The target is an Hpt domain-containing protein from Roseovarius.

Target sequence: MLGEHHSEKMPESMRRGIETLRVKFVDEMDSRILSIEAAVADIRNYETCTEAASAIAIAAHNLAGLAPSLGFEEIGTVAAETEQLWEKVRENALLRQCSESERQPALAKVEALLDLLEKTLEEEPFALCAS

Starting minibinder sequence: SPSQARVLQVFHVVAMRYVYFVRNPEVMEKLLEAIEEYKEKILEAAEEGDVDRMRELLEEFKEEAQELYELNEILVAEEEAAAAQ

Folding the sequences together gives this model.
Amino acid sequence: MLGEHHSEKMPESMRRGIETLRVKFVDEMDSRILSIEAAVADIRNYETCTEAASAIAIAAHNLAGLAPSLGFEEIGTVAAETEQLWEKVRENALLRQCSESERQPALAKVEALLDLLEKTLEEEPFALCAS
Amino acid sequence: SPSQARVLQVFHVVAMRYVYFVRNPEVMEKLLEAIEEYKEKILEAAEEGDVDRMRELLEEFKEEAQELYELNEILVAEEEAAAAQ
Repeated sequence: MLGEHHSEKMPESMRRGIETLRVKFVDEMDSRILSIEAAVADIRNYETCTEAASAIAIAAHNLAGLAPSLGFEEIGTVAAETEQLWEKVRENALLRQCSESERQPALAKVEALLDLLEKTLEEEPFALCAS
Repeated sequence: SPSQARVLQVFHVVAMRYVYFVRNPEVMEKLLEAIEEYKEKILEAAEEGDVDRMRELLEEFKEEAQELYELNEILVAEEEAAAAQ
């Protein structure tokens, strides 16, 4: 082992802390996916539901804030775009200005977000938390 | 429907995670029984188009699976303690 080099050095305690948060993020992913999907279903069933649009925007906001720091850059980017589109949908629903040309891109983006979250749930290291 | 497929995929991934971590054979038997039971119930709800019920069943499964996993951890710890004397 003489001469072995680690080109990207981070304090071990910091690396462990980030990995712990990353595992927790993935462990909670199933709940995030299901809550976002429920809100999307409400939008498809009720056309204009401000509560569902708000729920999507809030969930996307939280992902956009958290995911990049844990190494999930693509989730962060798509979540930020999702938030922006769904804030607009919510605002227009409050003004009773429902538009399919606005809803279609918003639905496409949140479905892309859900696909990324599902892929992350399937592919990332996992642990179960004991209570 | 896309919602149904999403719930089913989440169920399968969650179930497989519990299977990966359970080591006690008696707990594994109970877990596999729970997985099959809930899979059947979720598919029945899907045939009825009741996605809300599908989500409720998945949460019920998670609660049962978590209890089994916690029992597994107790039993494994007891087995390891007994082996170490």

All structures and outcomes here came from structure prediction rather than measurement, and real binding may differ.

## Candidate 1: position 6

The substitution p.Arg6Leu replaced an arginine in the binder's first helix that lay against the target's Ile33, Glu37 and Leu114 and formed salt bridges with Glu37, Glu111, Asp115 and Glu118. Predicted affinity decreased sharply, and the starting design remained the current lead. The complex could not be modelled with confidence, leaving the leucine's contacts unknown. Removing the positive charge from such an acidic patch probably cost the binder an anchor.

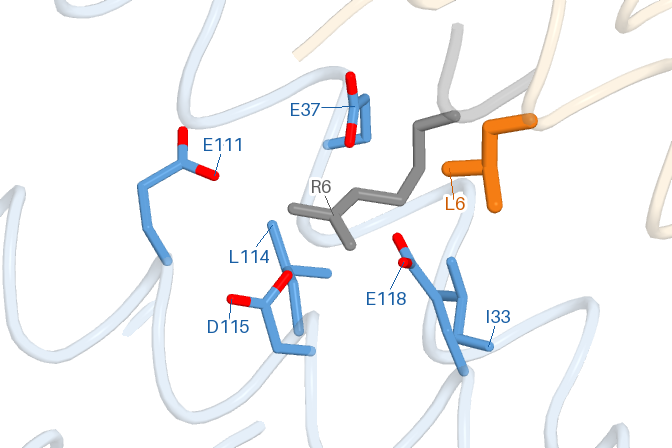
The site of p.Arg6Leu near the target's Glu37, Glu111, Asp115 and Glu118, with the old side chain in gray, the new one in orange and target residues in blue. Here and below, any dashes link polar atoms that lie close in one sampled model; a bond that most other predictions lack is treated as absent in the text.

## Candidate 2: positions 17 and 46

This candidate combined p.Arg17Lys in the first helix with p.Ala46Phe in the second. Arg17 had paired with the target's Asp27, hydrogen-bonded to the Leu121 backbone and rested on Phe126, while Ala46 had no lasting contact. The pair was predicted to strengthen binding greatly, and both were carried forward.

Lys17 gave up Asp27, kept its other partners and added a hydrogen bond to the target's Glu124 backbone. Phe46 covered the target's Ala38 and Ala41. A compact amine may suit the backbone carbonyls where the target's helix ends, and a ring can bury small alanines, but neither substitution could be credited alone.

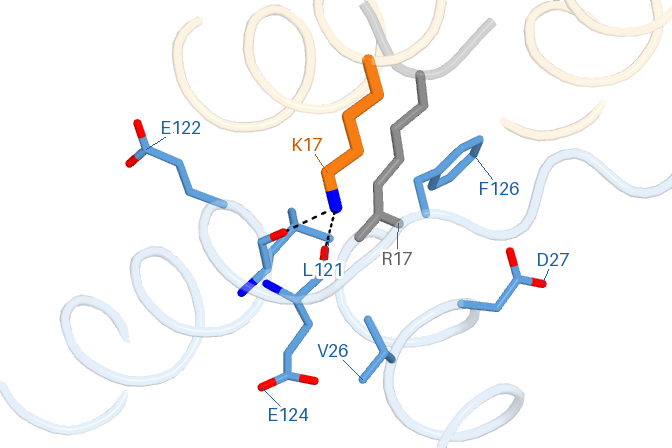
The substitution p.Arg17Lys with the target's Asp27, Leu121, Glu124 and Phe126.

## Candidate 3: position 7

In the first helix, p.Val7Tyr enlarged a residue that touched the target's Leu34. It ranked far worse than the current lead. Tyr7 reached Glu37 as well as Leu34, but the binder's Lys17 traded its backbone hydrogen bonds for a salt bridge with the target's Asp27. The bulky ring may have shifted the helix, disturbing contacts several turns away.

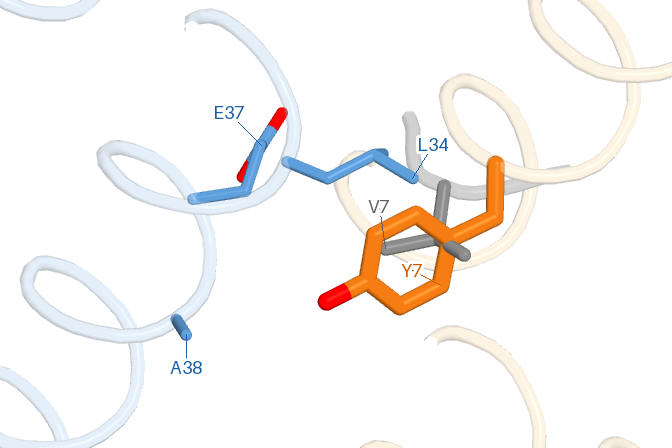
The substitution p.Val7Tyr beside the target's Leu34, Glu37 and Ala38.

## Candidate 4: position 9

The binder's Gln9, which lay against the target's Glu118, was changed by p.Gln9Arg. Predicted affinity increased, and this candidate became the current lead. Arg9 kept that packing and added a salt bridge to the same glutamate. Placing a positive charge beside an acid was the likely source of the gain.

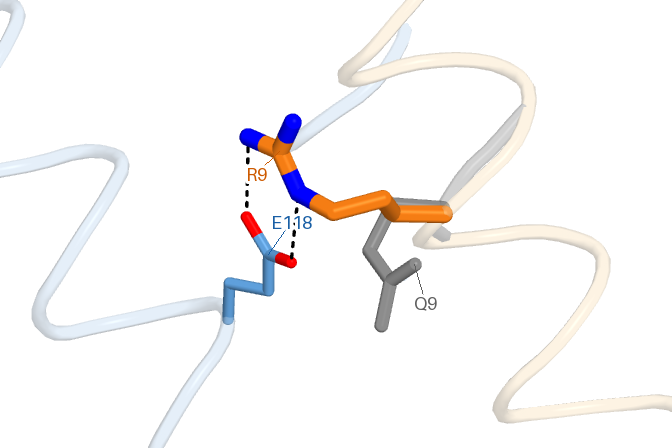
The substitution p.Gln9Arg next to the target's Glu118.

## Candidate 5: position 54

In the third helix, p.Met54Ala shortened a side chain that rested on the target's Leu34. The change was predicted to stabilize the complex and joined Lys17, Phe46 and Arg9 in the current lead. Ala54 only grazed Leu34, but the binder's Arg55 now lay against it, while Val51 moved onto the target's Ala38 and Phe46 shifted from Ala41 to Glu37. Removing bulk may have let these neighbors settle more comfortably.

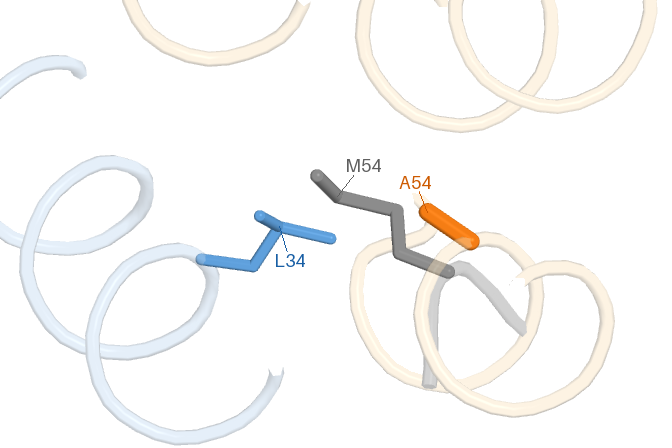
The substitution p.Met54Ala near the target's Leu34.

## Candidate 6: position 62

The substitution p.Lys62Glu reversed a charge in the third helix, where lysine formed a salt bridge with the target's Asp30 and a hydrogen bond to the Asp27 backbone. It was predicted to weaken binding and was dropped. Glu62 made neither interaction and sat close to Asp30, so attraction had probably become repulsion.

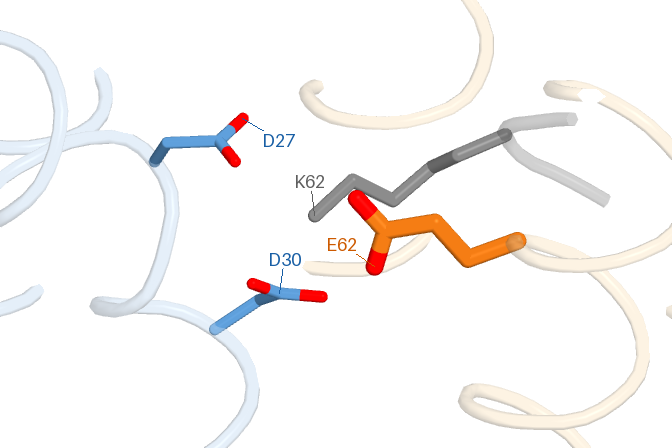
The substitution p.Lys62Glu with the target's Asp27 and Asp30.

## Candidate 7: position 55

The binder's Arg55 hydrogen-bonded to the target's Ser31 and Ser35 and leaned on Leu34 before p.Arg55Met replaced it. This candidate ranked worse than the current lead. Met55 touched Leu34, Glu37 and Ala38 but bonded to neither serine, and the binder's Lys17 lost its backbone hydrogen bonds. Nonpolar contact apparently could not replace the long polar side chain that had helped position the binder.

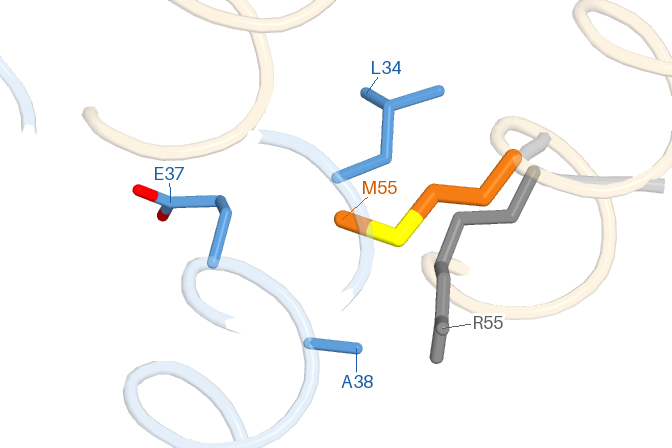
The substitution p.Arg55Met near the target's Leu34, Glu37 and Ala38, with the old binder superimposed on the new pose.

## Candidate 8: position 21

Near the end of the first helix, p.Phe21Leu removed a ring that lay on the target's Leu128. A large decrease in predicted affinity followed. Leu21 contacted the target's Phe126 instead, and the distant binder residue Phe46 lost its hold on Glu37 and Ala38. Leucine may have lacked the reach and flat surface needed to sit on this part of the target's loop.

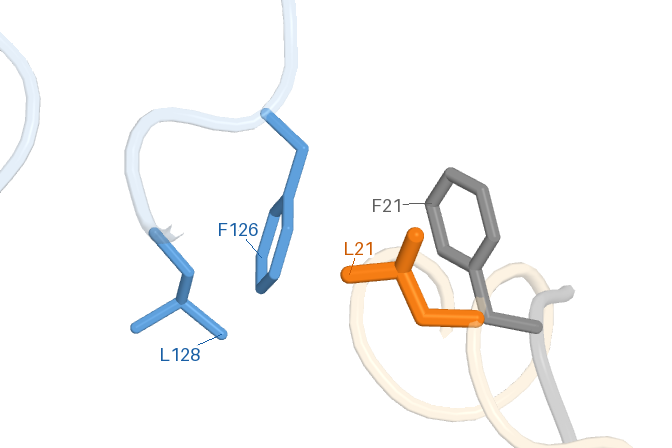
The substitution p.Phe21Leu with the target's Phe126 and Leu128.

## Candidate 9: position 51

With p.Val51Tyr, an aromatic residue replaced a third-helix valine that touched the target's Ala38. Predicted affinity was essentially unchanged, so the current lead kept valine. Tyr51 stayed on Ala38 and hydrogen-bonded to the target's Asp42, while the binder's Arg55 lost its bond to Ser31. The site seemed to have room for a ring, with gain and loss perhaps cancelling.

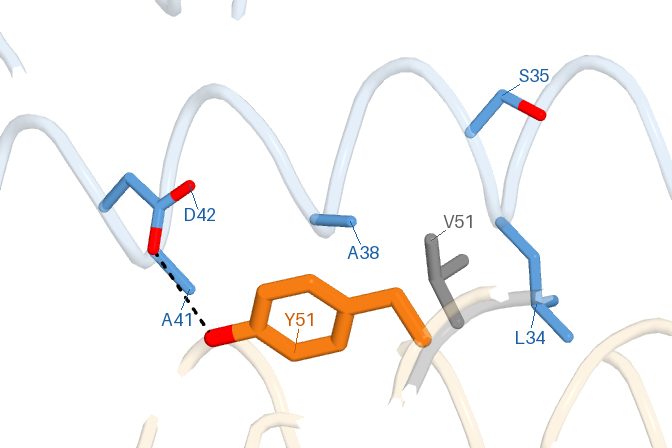
The substitution p.Val51Tyr beside the target's Ala38 and Asp42.

## Candidate 10: positions 21 and 46

Here p.Phe21Tyr was paired with p.Phe46Met. The binder's Phe21 had rested on the target's Leu128, and Phe46 on Glu37 and Ala38. The candidate ranked about level with the current lead, and neither substitution was kept. Tyr21 preserved the Leu128 contact, as a similar ring might, whereas Met46 had no persistent partner. This suggested that the Phe46 contacts were dispensable, although a benefit from tyrosine could have masked their loss.

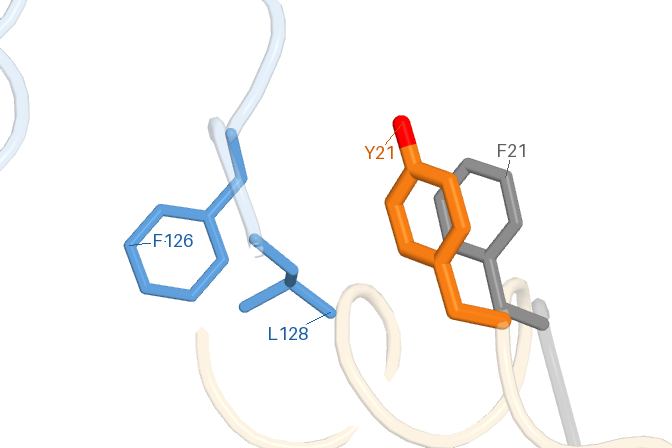
The substitution p.Phe21Tyr with the target's Phe126 and Leu128.

## Candidate 11: position 17

The substitution p.Lys17Trp replaced the binder lysine that hydrogen-bonded to the backbone of the target's Leu121 and Glu124 and lay against Phe126. It was predicted to destabilize the complex severely. Trp17 retained only the Phe126 contact. A rigid, uncharged ring probably could not reach the carbonyls as the flexible lysine had.

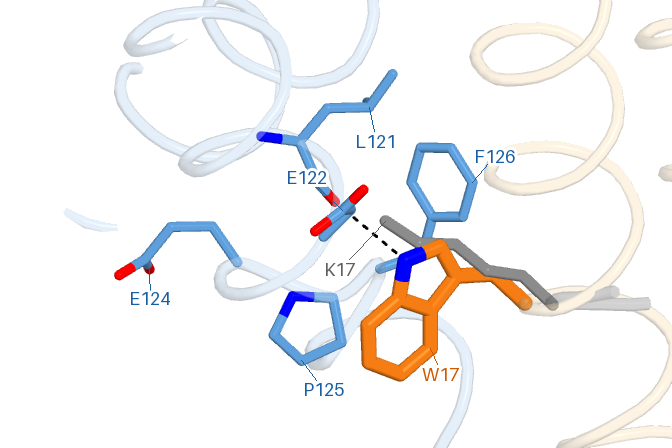
The substitution p.Lys17Trp among the target's Leu121, Glu124 and Phe126.

## Candidate 12: position 55

Another substitution of the binder's Arg55, p.Arg55His, altered the residue that bonded to the target's Ser31 and Ser35 and touched Leu34. Predicted affinity decreased steeply. His55 contacted Leu34 and Ala38 without bonding to either serine, and the binder's Lys17 again lost its backbone hydrogen bonds. Together with the methionine result, this suggested that the site needed both length and hydrogen-bond donors.

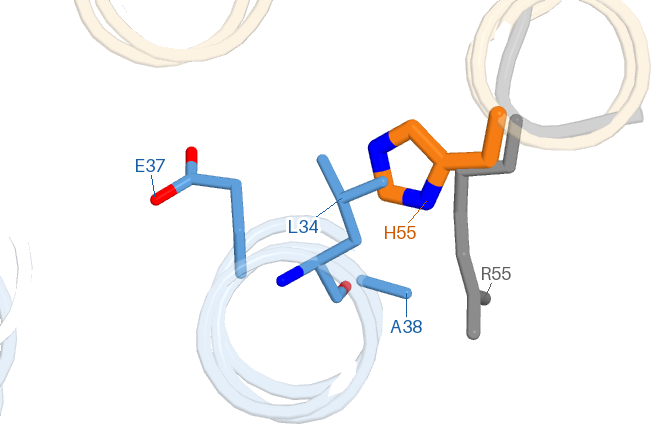
The substitution p.Arg55His near the target's Leu34, Glu37 and Ala38, with the old binder overlaid on the new pose.

## Candidate 13: position 2

At the start of the first helix, p.Pro2Ile replaced a proline that only brushed the target's Arg44. The candidate ranked worse and was set aside. Ile2 made similarly faint contact, with the target's Glu111, so the contacts did not explain the result. Proline often favors the start of a helix, and that effect may have been lost.

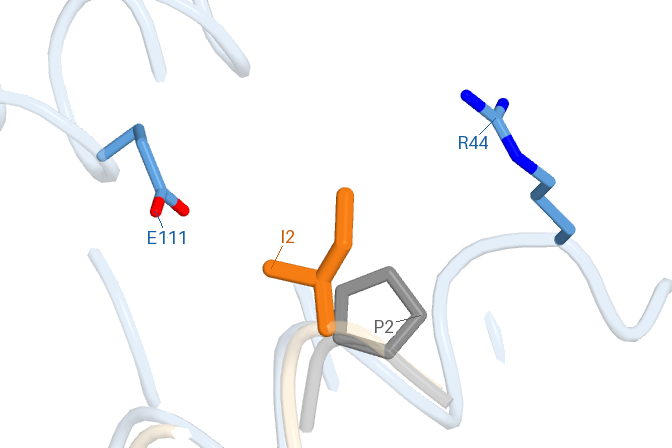
The substitution p.Pro2Ile with the target's Arg44 and Glu111.

## Candidate 14: position 10

The substitution p.Val10Ile added one carbon to a first-helix residue nestled against the target's Asp30, Ile33 and Leu34. It was predicted to weaken binding markedly. Ile10 kept Asp30 and Ile33 but exchanged Leu34 for Glu118. The binder's Arg9 stopped packing against Glu118, and Lys17 left the target's backbone for Asp27. The fit was probably tight enough that even this small addition displaced the helix.

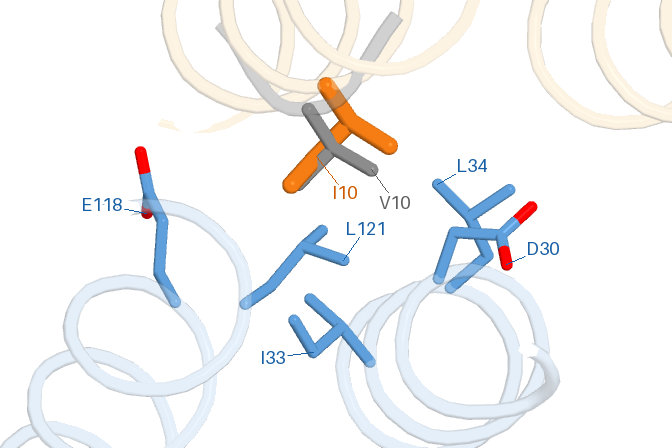
The substitution p.Val10Ile among the target's Asp30, Ile33, Leu34 and Glu118.

## Candidate 15: position 54

The binder's Ala54, in marginal contact with the target's Leu34, was enlarged by p.Ala54Ile. This candidate ranked far worse than the current lead. Ile54 did pack against Leu34, but the binder's Val10 lost that residue and Phe46 came away from the target's Glu37 and Ala38. Since alanine had also outranked methionine, bulk here probably interfered with packing nearby.

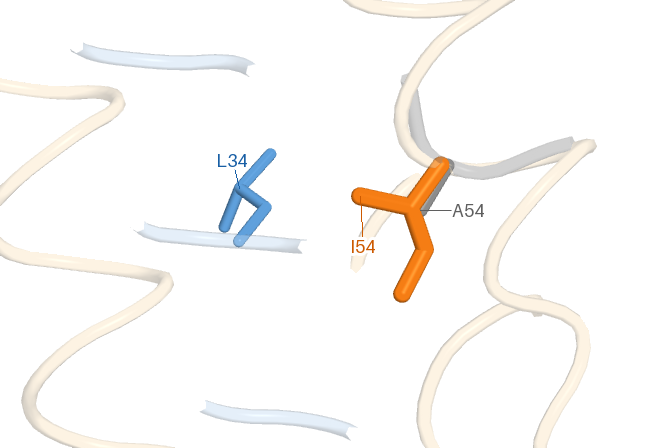
The substitution p.Ala54Ile against the target's Leu34.

## Candidate 16: position 9

With p.Arg9Val, the binder arginine that lay along the target's Glu118 and formed a salt bridge with it became a short branched residue. Predicted affinity decreased greatly. Val9 still touched Glu118, and the salt bridge was the only interaction lost. Arginine's advantage over both glutamine and valine pointed to charge, though valine's modest helix propensity may have added to the cost.

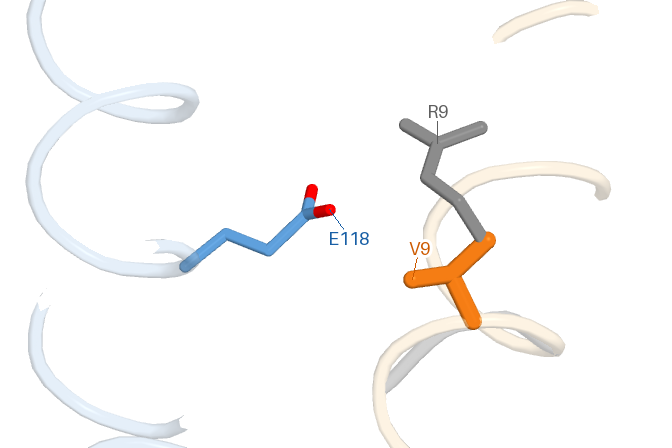
The substitution p.Arg9Val beside the target's Glu118.

## Candidate 17: positions 3 and 46

This candidate carried p.Ser3Glu and p.Phe46Ala. The binder's Ser3 had touched and hydrogen-bonded to the target's Glu37, and Phe46 had covered Glu37 and Ala38. Together they were predicted to destabilize the complex, and neither was kept. Glu3 stayed against Glu37 without the hydrogen bond, Ala46 had no stable contact, and the binder's Lys17 switched from the target's backbone to Asp27. Setting one acid beside another was a plausible cause, but could not be separated from removing the ring.

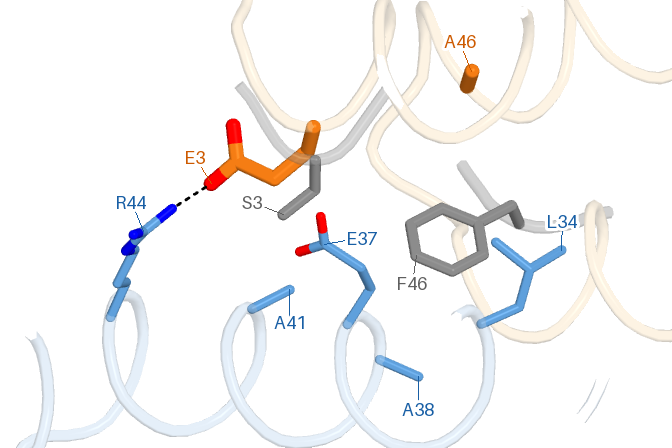
The substitutions p.Ser3Glu and p.Phe46Ala near the target's Glu37, Ala38 and Ala41.

## Candidate 18: position 3

On its own, p.Ser3Val removed the binder hydroxyl that bonded to the target's Glu37. The result ranked much worse than the current lead. Val3 touched Glu37 and Ala41 but could not donate a side-chain hydrogen bond. Both replacements for serine had lost that bond, suggesting that this site favored a small donor.

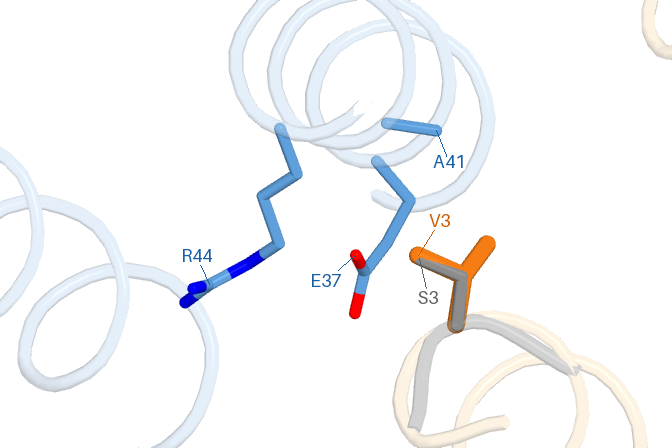
The substitution p.Ser3Val with the target's Glu37, Ala41 and Arg44.

## Candidate 19: position 17

The substitution p.Lys17Tyr put a phenol in place of the binder amine that bonded to the target's Leu121 and Glu124 backbone, beside Phe126. It was predicted to weaken binding drastically. No reliable arrangement of the complex emerged, so no new contacts could be assigned. As with tryptophan, a neutral ring seemed a poor substitute for a flexible, positive side chain.

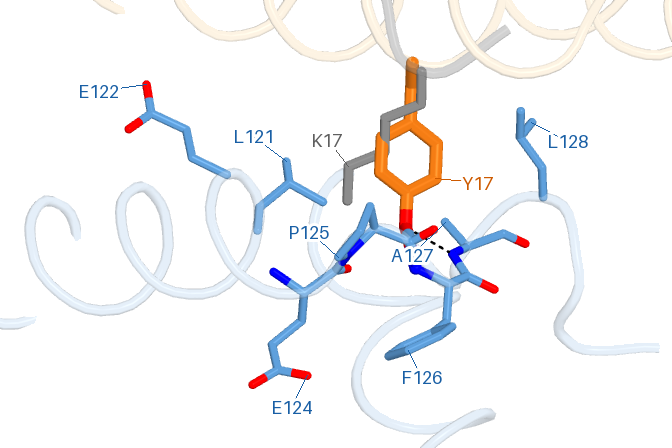
The site of p.Lys17Tyr near the target's Leu121, Glu124 and Phe126.

## The final design and the target's preferences

The best design overall was candidate 5, carrying p.Gln9Arg, p.Arg17Lys, p.Ala46Phe and p.Met54Ala. It ranked far better than the starting design, and its interface was predicted with confidence.

Final sequence: SPSQARVLRVFHVVAMKYVYFVRNPEVMEKLLEAIEEYKEKILEAFEEGDVDRARELLEEFKEEAQELYELNEILVAEEEAAAAQ

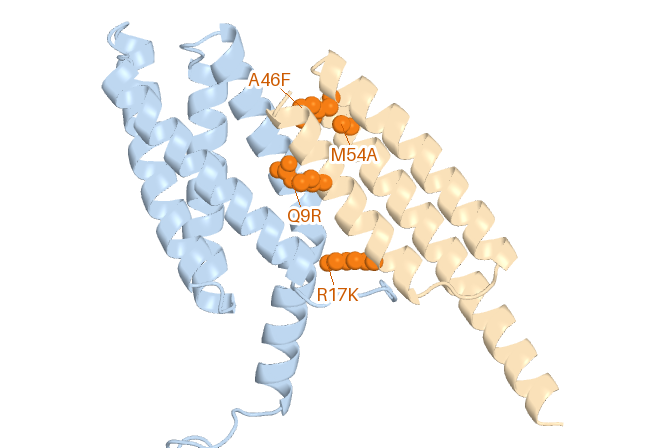
The whole final complex, with the target in pale blue, the binder in pale orange and the side chains that differ from the start as orange spheres.

The predictions favored positive charge and hydrogen-bond donors facing the target's acidic surface. On the binder, that meant Arg6 among the target's Glu37, Glu111, Asp115 and Glu118, Arg9 at Glu118, Lys62 at Asp30 and a small Ser3 at Glu37. They also favored the binder's long Arg55 reaching Ser31 and Ser35, and Lys17 bonding to the backbone of Leu121 and Glu124. Several lower-ranked candidates lost those backbone bonds, and a salt bridge to Asp27 never rescued them.

Around the target's Leu34, the predictions favored compact binder residues: valine at 7 and 10, and alanine at 54. An aromatic ring at binder position 21 suited the target's Leu128, and proline was preferred to isoleucine at position 2. Binder position 51 tolerated tyrosine, while the separate value of Phe46 remained unresolved.

The changes to avoid, by these predictions, were removing the binder's positive charges at 6, 9, 55 or 62, placing acids beside the target's Asp30 or probably Glu37, putting rings at binder position 17, and adding bulk near the target's Leu34, even where it created new contacts.